# A helical minibinder on translation initiation factor IF-3

The surface covered on translation initiation factor IF-3 combined a partly hydrophobic face of a long helix with a neighbouring patch rich in charged side chains. The binder was a 92-residue minibinder with three helices.

Target sequence: MTIKREMRNDKRAVPKAPINENISAREVRLIGADGEQVGIVSIDEALRIADEAKLDLVEISADAVPPVCKVMDYGKHLFEKKKQANEAKKNQKQIQIKEIKFRPGTEDGDYQVKLRNLVRFLTDGDKAKISLRFRGREMAHQELGMELLKRVEADLAEYGTVEQHPKMEGRQLMMVIAPKKKK

Starting binder sequence: SELEEAREKIEEIERELEELRRLLEQPPTPENVRKIRELIRKIYARAMEVVAIIVDSMDPENADEYRRLWRRVDPQKIALRELKREFRRQMQ

Backbone model:
């Protein structure tokens, strides 16, 4: 039980766009409910048009001169926007980043095993991180590491798209490949 | 809770809509006209408060409860618009 309950309710989300009589402009560029541009009209004419349509007058662009207003059911607009945002959250895949580490001198047999895993990662809808760490004298031959990553990129071209190009971070060369969108 | 708050507002809106209907059946005296205008503004504000609760609180996990609230307040908003138009016809 709290006395502050009512104060928190006063801070509840307030509609962000000015609507109806709260619109301060004297003239507006009016868009009808069907998307038709009515043109520049007085605020009184815009309010009359919205009322005849049994809808709200909503200021959608305050920065325009004159401001742009649209005739719409504002409550329904807000609700449908929220539904769309929630559906996007539900349909969004959980994308993981799976890492495979190479050495500058990776032998072909080991290369093929690692490549097969990278293909599986991308086919499963995950991002593939390919990294290669140089040790000791290997730093003098960084071009071999770059050549390896270019080979991996080429071999994965039909499964994914480079999201992060090869970059040296300290003694590590790394690249990220994102999966191609499945149809 | 947010759901209880919204439900209370919806119930008040229903009572206010009934009152508005009764006032519209009476002669349009200056006093009745003033009461009608005030009541229309109060109902719309309360309905938009319910919409705000729904928009702020609805997530995929609780969507069914808030969609039920929407199915109650949306017809109330439509009913108000119809009564507003009826009122304007009487004033012409």
């Amino acid at each position: 039980m709290t006395i502050k309950r009512e104060m928190r309710n006063d801070k509840r989300a307030v509609p962000k766009a000015p609507i109806n009589e709260n619109i301060s402009a004297r003239e507006v560029r009016l868009i009808g409910a069907d998307g038709e541009q009515v043109g520049i009209v007085s605020i009184d004419e815009a309010l009359r048009i919205a009322d005849e349509a049994k809808l709200d007058l909503v200021e959608i662009s305050a920065d325009a001169v004159p401001p742009v207003c649209k005739v719409m059911d504002y409550g329904k607009h807000l609700f449908e926007k929220k539904k769309q945002a929630n559906e996007a959250k539900k349909n969004q895949k959980q994308i993981q980043i799976k890492e495979i580490k190479f050495r500058p001198g990776t032998e072909d047999g080991d290369y093929q095993v690692k490549l097969r895993n990278l293909v599986r990662f991308l086919t499963d809808g995950d991002k593939a991180k390919i990294s290669l760490r140089f040790r000791g004298r290997e730093m003098a031959h960084q071009e071999l590491g770059m050549e390896l990553l270019k080979r991996v990129e080429a071999d994965l071209a039909e499964y994914g798209t480079v999201e992060q190009h090869p970059k040296m971070e300290g003694r590590q060369l790394m690249m990220v490949i994102a999966p191609k969108k499945k149809k | 809770s947010e759901l209880e708050e919204a439900r209370e507002k919806i119930e008040e809106i229903e009572r206010e809509l009934e009152e508005l209907r009764r006032l519209l059946e009476q002669p349009p005296t200056p006093e009745n006209v003033r009461k009608i205008r005030e009541l229309i503004r109060k109902i719309y504000a309360r309905a938009m408060e319910v919409v705000a609760i729904i928009v702020d609180s609805m997530d995929p996990e609780n969507a069914d409860e808030y969609r039920r609230l929407w199915r109650r307040v949306d017809p109330q908003k439509i009913a108000l618009r119809e009564l507003k138009r009826e009122f304007r016809r009487q004033m012409q």

Nothing was measured: all structures and effects described here were computed.

In the starting model, the binder's second helix and the loop after it lay along the target helix bearing Gly75, Leu78 and Phe79. Its third helix reached the charged patch around target Asp51, Lys54, Asp56 and Asp73. Each variant was compared with its parent, the best design up to that point.

## The second helix and its flanks

With phenylalanine in place of binder Tyr44 and valine in place of Met58, affinity probably sank far below the parent's. Tyr44 had rested against target Ile19 and hydrogen-bonded to target Asp56, while Met58 had covered target Phe79 and Lys82. Phenylalanine lacks the hydroxyl for that bond, and valine lacks methionine's reach. Either loss could have mattered, but the variant could not be placed reliably on the target.

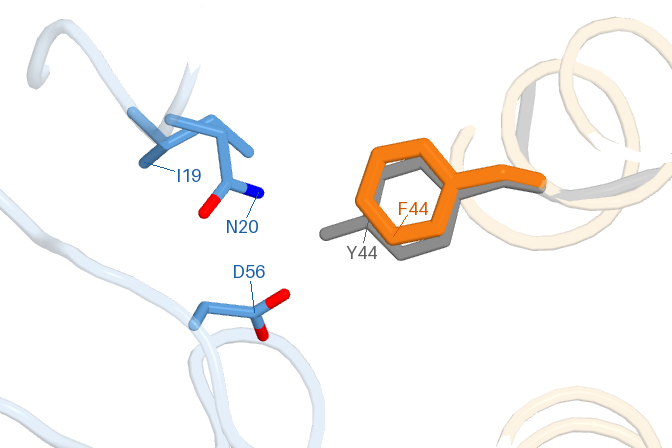
Phenylalanine in place of binder Tyr44, laid onto the parent's pose near target Ile19, Asn20 and Asp56, with the old side chain gray, the new one orange and target residues blue. Throughout, dashed lines are the polar contacts of just the one model drawn; a bond that most other predictions lack is treated as absent in the text.

Alanine in place of binder Ile53, with proline in place of Glu82, was predicted to destabilize binding. The original residues had only grazed target Arg12 and Lys54, respectively, and neither replacement held a contact. The binder shifted, gaining some interactions but losing others, including that of its Val55 with target Leu78. Proline cannot donate a backbone hydrogen bond and may have distorted the third helix, although its effect was not isolated.

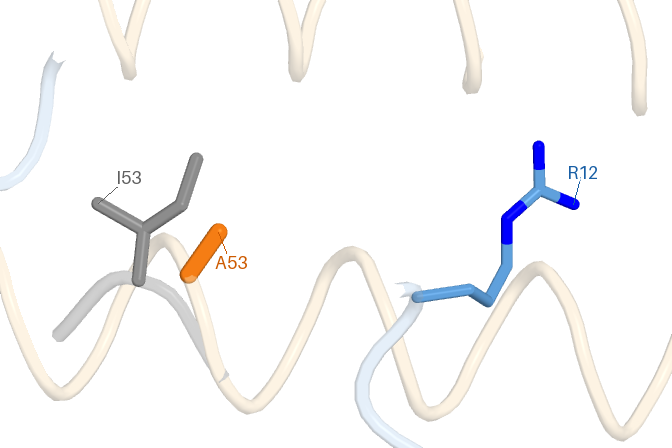
Alanine in place of binder Ile53, near target Arg12.

Against the parent, glutamate in place of binder Val55 and glutamine in place of Pro60 gave a much poorer predicted binder. Glu55 still met target Leu78 and also reached Lys16, but it put a charge against a hydrophobic side chain. Gln60 lost the proline's packing against target Asn86 and Lys90, and the binder moved. Both changes plausibly contributed.

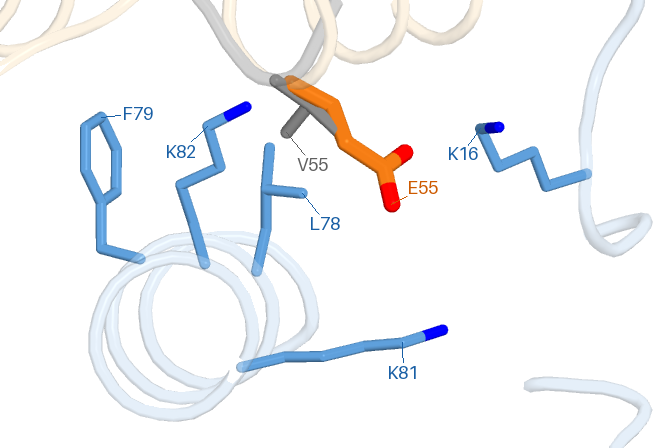
Glutamate in place of binder Val55, with target Lys16, Leu78, Phe79, Lys81 and Lys82.

## The first helix and the charged patch

For alanine in place of binder Glu2, predicted binding held steady. Neither residue, at the start of the first helix, made lasting contact with the target, which probably explained the tolerance. The parent was kept.

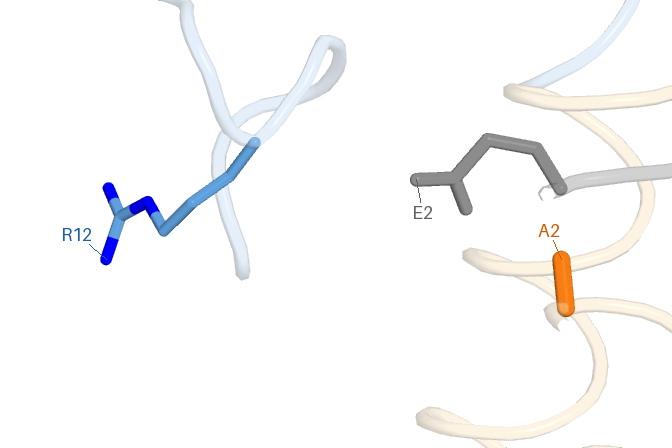
Alanine in place of binder Glu2, with target Arg12.

Methionine in place of binder Glu5, with isoleucine in place of Arg88, was computed to be far worse. Position 5 stayed clear of the target in both designs. Arg88 had packed against target Asp51 and formed a salt bridge with it, whereas the short, uncharged isoleucine did neither. Binder Arg81 and Arg85 paired with Asp51 instead, and Arg81 gave up its hydrogen bond to the backbone of target Lys54. Losing Arg88 was the likelier cause, though this was not tested alone.

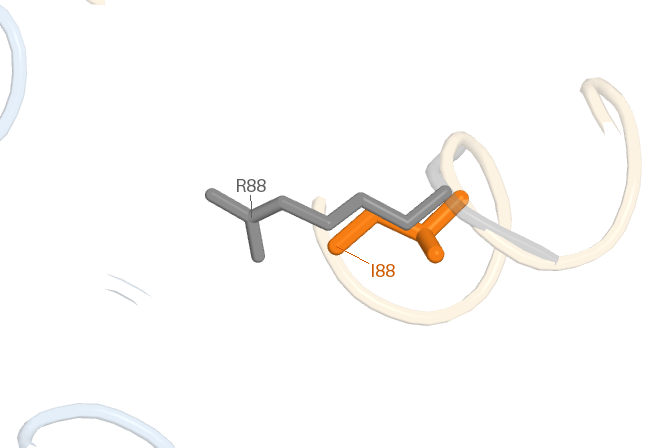
Isoleucine in place of binder Arg88, with the parent laid onto the new pose and no target residue close enough to draw.

With phenylalanine in place of binder Lys84, affinity probably stayed level. A salt bridge to target Asp51 gave way to ring packing against target Glu52 and Lys54. The binder shifted, and its Arg88 also let go of Asp51. New packing may have offset the lost charge pairs, so those pairs did not appear indispensable. The substitution was not retained.

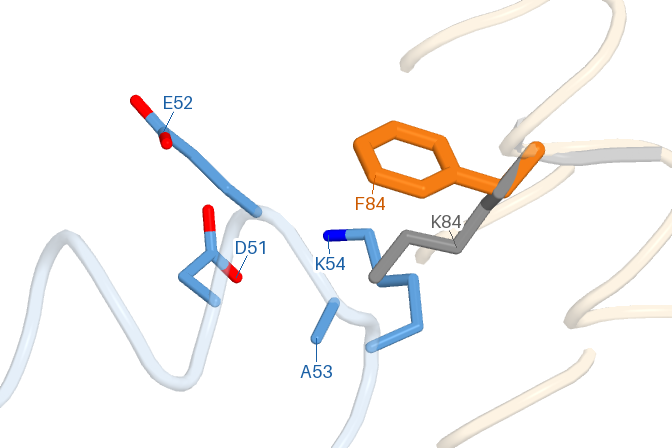
Phenylalanine in place of binder Lys84, with the parent laid onto the new pose, near target Asp51, Glu52, Ala53 and Lys54.

## Aromatic positions across the interface

Phenylalanine in place of binder Tyr44, this time with alanine in place of Trp70, was predicted to be strongly destabilizing for binding. No dependable model of the complex emerged. Trp70 had spread over target Gly75, Lys76 and Phe79, an area that a methyl group could not cover. Both variants lacking the Tyr44 hydroxyl had now fared badly, but each carried another substitution that could have accounted for the result.

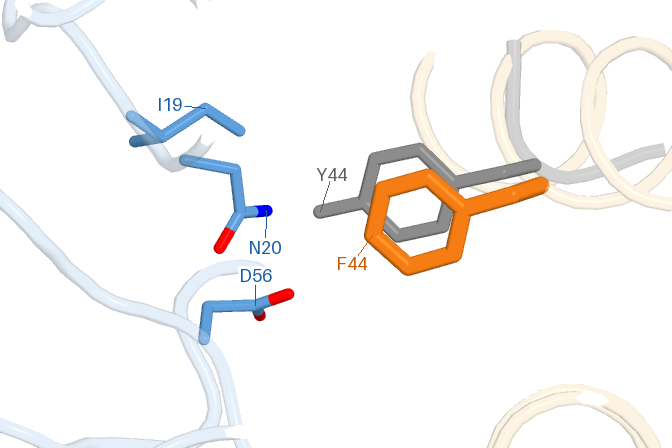
Phenylalanine in place of binder Tyr44, laid onto the parent's pose beside target Ile19, Asn20 and Asp56.

Tyrosine in place of binder Arg85 gave a better predicted binder than the parent. The arginine had held its positive charge close to target Lys54. Tyrosine removed that likely repulsion and packed against target Glu52 and Lys54, whose methylene groups offer a surface to a ring. Elsewhere, binder Glu82 settled against Lys54, and binder Asp59 formed a salt bridge with target Lys89. The gain could be assigned to this single substitution, and the variant became the parent.

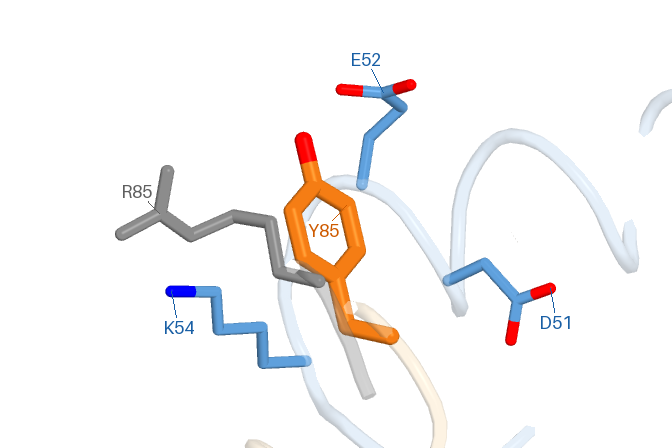
Tyrosine in place of binder Arg85, with target Asp51, Glu52 and Lys54.

With glutamate in place of binder Asp56 and tyrosine in place of Arg81, predicted binding improved. Binder position 56 only brushed the target before and after. Arg81 had packed against target Lys54 and made salt bridges with target Asp56 and Asp73. Tyr81 packed against all of these and target Leu55, and hydrogen-bonded to target Asp56. Broader packing with a polar bond retained may have outweighed the lost salt bridges, although the tyrosine was not tested alone. Both substitutions joined Tyr85 in the new parent.

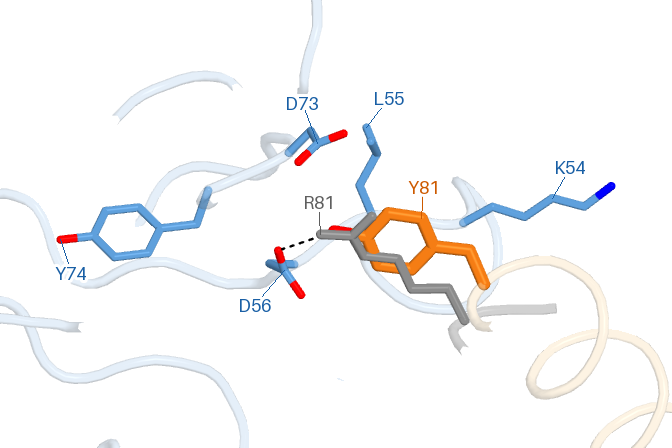
Tyrosine in place of binder Arg81, among target Lys54, Leu55, Asp56, Asp73 and Tyr74.

## Along the third helix

Glutamate in place of binder Arg67 made no clear difference to predicted binding. The arginine had lightly touched target Phe79, and the glutamate just reached Phe79 and Lys83. Contact this marginal was probably too slight for the charge reversal to matter, and the parent stood.

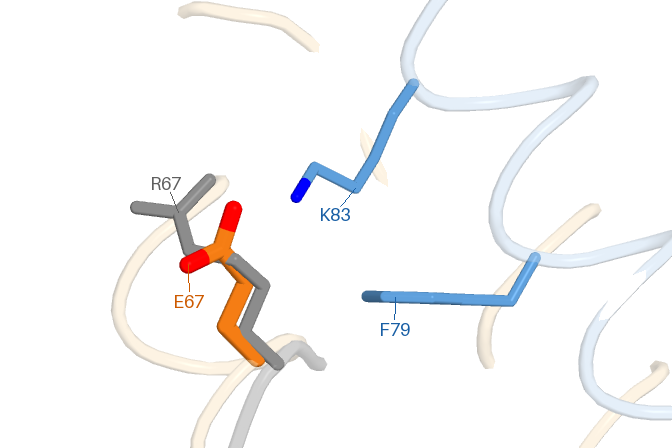
Glutamate in place of binder Arg67, near target Phe79 and Lys83.

With glycine in place of binder Pro75 and serine in place of Ile78, affinity probably fell below the parent's. Neither position held the target in either design. Binder Tyr81, however, lost its packing against target Asp56 and Asp73, while binder Lys84 paired with target Asp51. The smaller residues may have loosened the helix supporting Tyr81, which would have been an indirect effect.

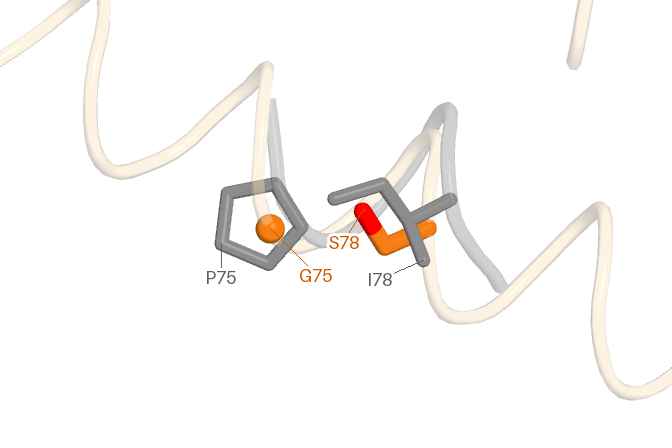
Glycine and serine in place of binder Pro75 and Ile78, with no target residue close enough to draw.

Glycine in place of binder Asp74, with alanine in place of Glu82, was computed to destabilize binding severely. Removing Asp74 ended a close approach of like charges with target Asp73, but removing Glu82 cost both packing and a salt bridge with target Lys54. The binder shifted, and its Val55 and Tyr81 lost contact with target Lys82 and Asp73, respectively. The missing bridge, a helix made more flexible by glycine, or both may have outweighed any relief of repulsion.

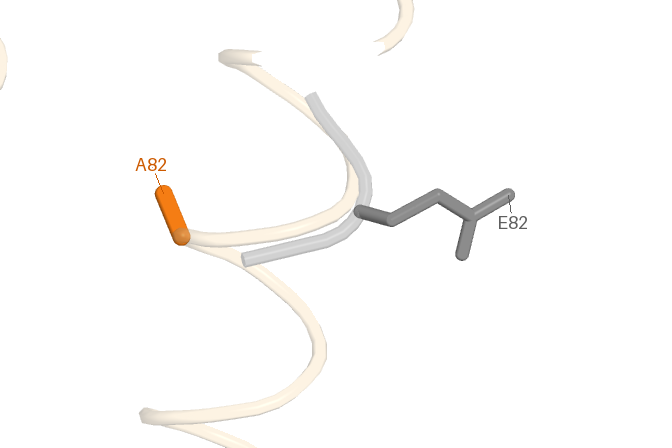
Alanine in place of binder Glu82, with the parent laid onto the new pose and no target residue near enough to show.

## The central helix contact and its margins

Against the parent, tyrosine in place of binder Val51 and tryptophan in place of Tyr85 left a far poorer predicted binder. Val51 had fitted against target Gly75 and Leu78, but tyrosine kept only Gly75. Trp85 kept target Glu52 and lost Lys54. The binder moved, and its Met48 came away from Gly75. Both larger residues thus made less contact, suggesting a poor fit at one or both sites.

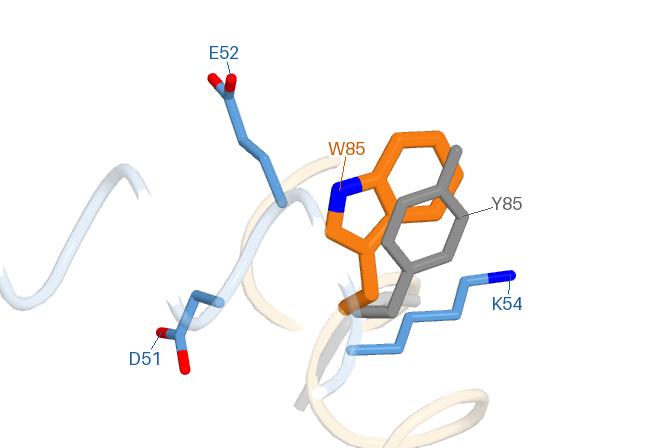
Tryptophan in place of binder Tyr85, beside target Asp51, Glu52 and Lys54.

For asparagine in place of binder Glu56, predicted binding was essentially unchanged. Whereas the glutamate had grazed target Arg12, asparagine hydrogen-bonded to the backbone of target Asp10, Lys11 and Ala13 and packed against Lys11. Neighbouring binder residues also gained contacts there. Why these additions brought no benefit was unclear, and Glu56 was kept.

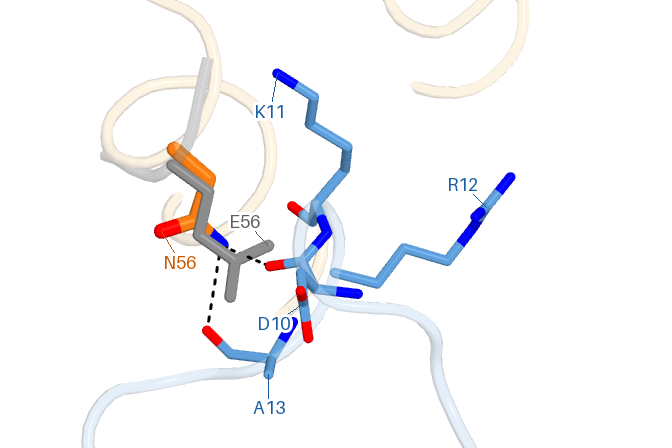
Asparagine in place of binder Glu56, with target Asp10, Lys11, Arg12 and Ala13.

Glutamine in place of binder Val51, with asparagine in place of Ile54, was predicted to be much worse. The original residues had covered target Gly75, Leu78 and Phe79, and the variant gave no trustworthy binding arrangement. Polar amides are costly to bury without hydrogen-bond partners, so they were probably ill suited to this hydrophobic face.

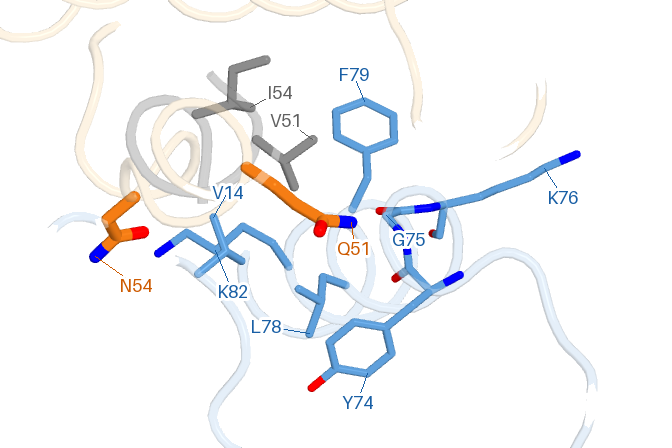
Glutamine and asparagine in place of binder Val51 and Ile54, laid onto the parent's pose near target Gly75, Leu78 and Phe79.

With glutamate in place of binder Arg71, affinity probably remained at the parent's level. Neither side chain engaged the target consistently, so the reversed charge apparently had little to act on. The substitution was not carried forward.

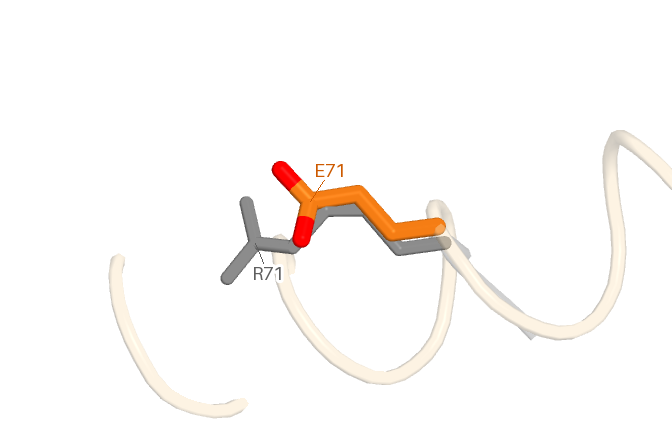
Glutamate in place of binder Arg71, with no target residue close enough to draw.

Tryptophan in place of binder Met48, with alanine in place of Pro75, was predicted to destabilize binding greatly. Position 75 remained out of contact. Tryptophan kept methionine's contacts with target Tyr74 and Gly75 and added Ile19 and Leu78. However, binder Tyr44 lost its packing against target Ile19 and Asp56, and binder Val51 lost target Gly75. The bulky ring may have crowded its neighbours, though both variants lacking Pro75 had ranked below the parent, leaving a structural role for the proline possible.

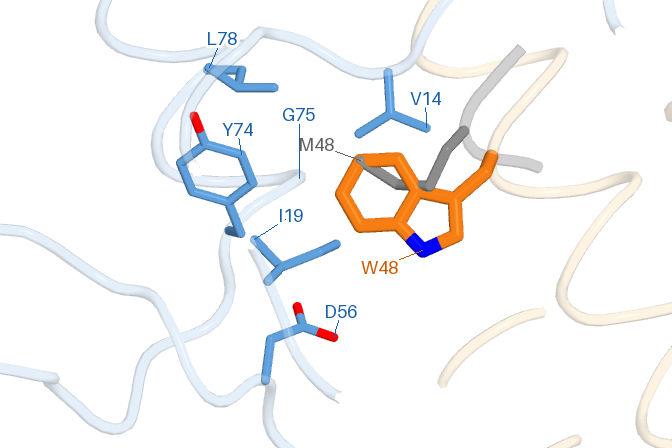
Tryptophan in place of binder Met48, near target Ile19, Tyr74, Gly75 and Leu78.

## The complete interface

The best design carried glutamate in place of binder Asp56 and tyrosines in place of Arg81 and Arg85. It was predicted to bind far better than the starting design, with a confidently modelled interface.

Final binder sequence: SELEEAREKIEEIERELEELRRLLEQPPTPENVRKIRELIRKIYARAMEVVAIIVESMDPENADEYRRLWRRVDPQKIALYELKYEFRRQMQ

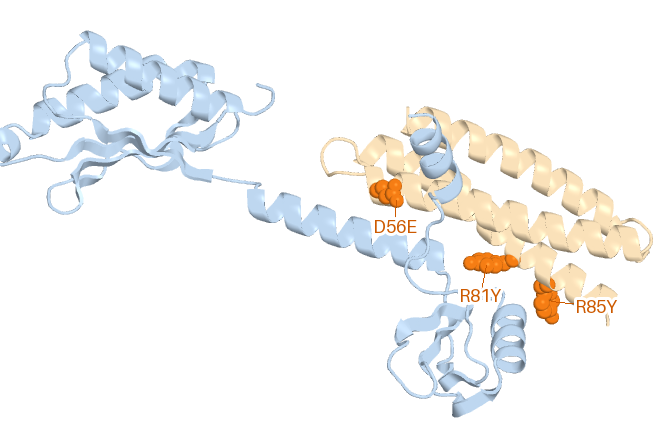
The final complex, with the target pale blue, the binder pale orange and side chains that differ from the start as orange spheres.

On the target helix around Gly75, Leu78 and Phe79, the predictions favored a close hydrophobic fit, supplied by binder Met48, Val51, Ile54, Val55, Met58 and Trp70. Beside it, binder Tyr44 offered a ring to target Ile19 and a hydroxyl to target Asp56. These preferences rested on paired substitutions and were less certain for any single position.

At the charged patch, the predictions favored tyrosine at binder position 85, against target Glu52 and Lys54, and probably at position 81, packing across the patch and bonding to target Asp56. Around these rings, the best model paired binder Lys77, Glu82 and Arg88 with target Asp73, Lys54 and Asp51, respectively. Binder positions 2, 56, 67 and 71 tolerated the changes tried.

The predictions argued against a positive charge at binder position 85, against polar groups or extra bulk on the central hydrophobic face, and against trimming the side chains that covered it. They also suggested avoiding new glycines or prolines in the third helix, even at positions that did not touch the target.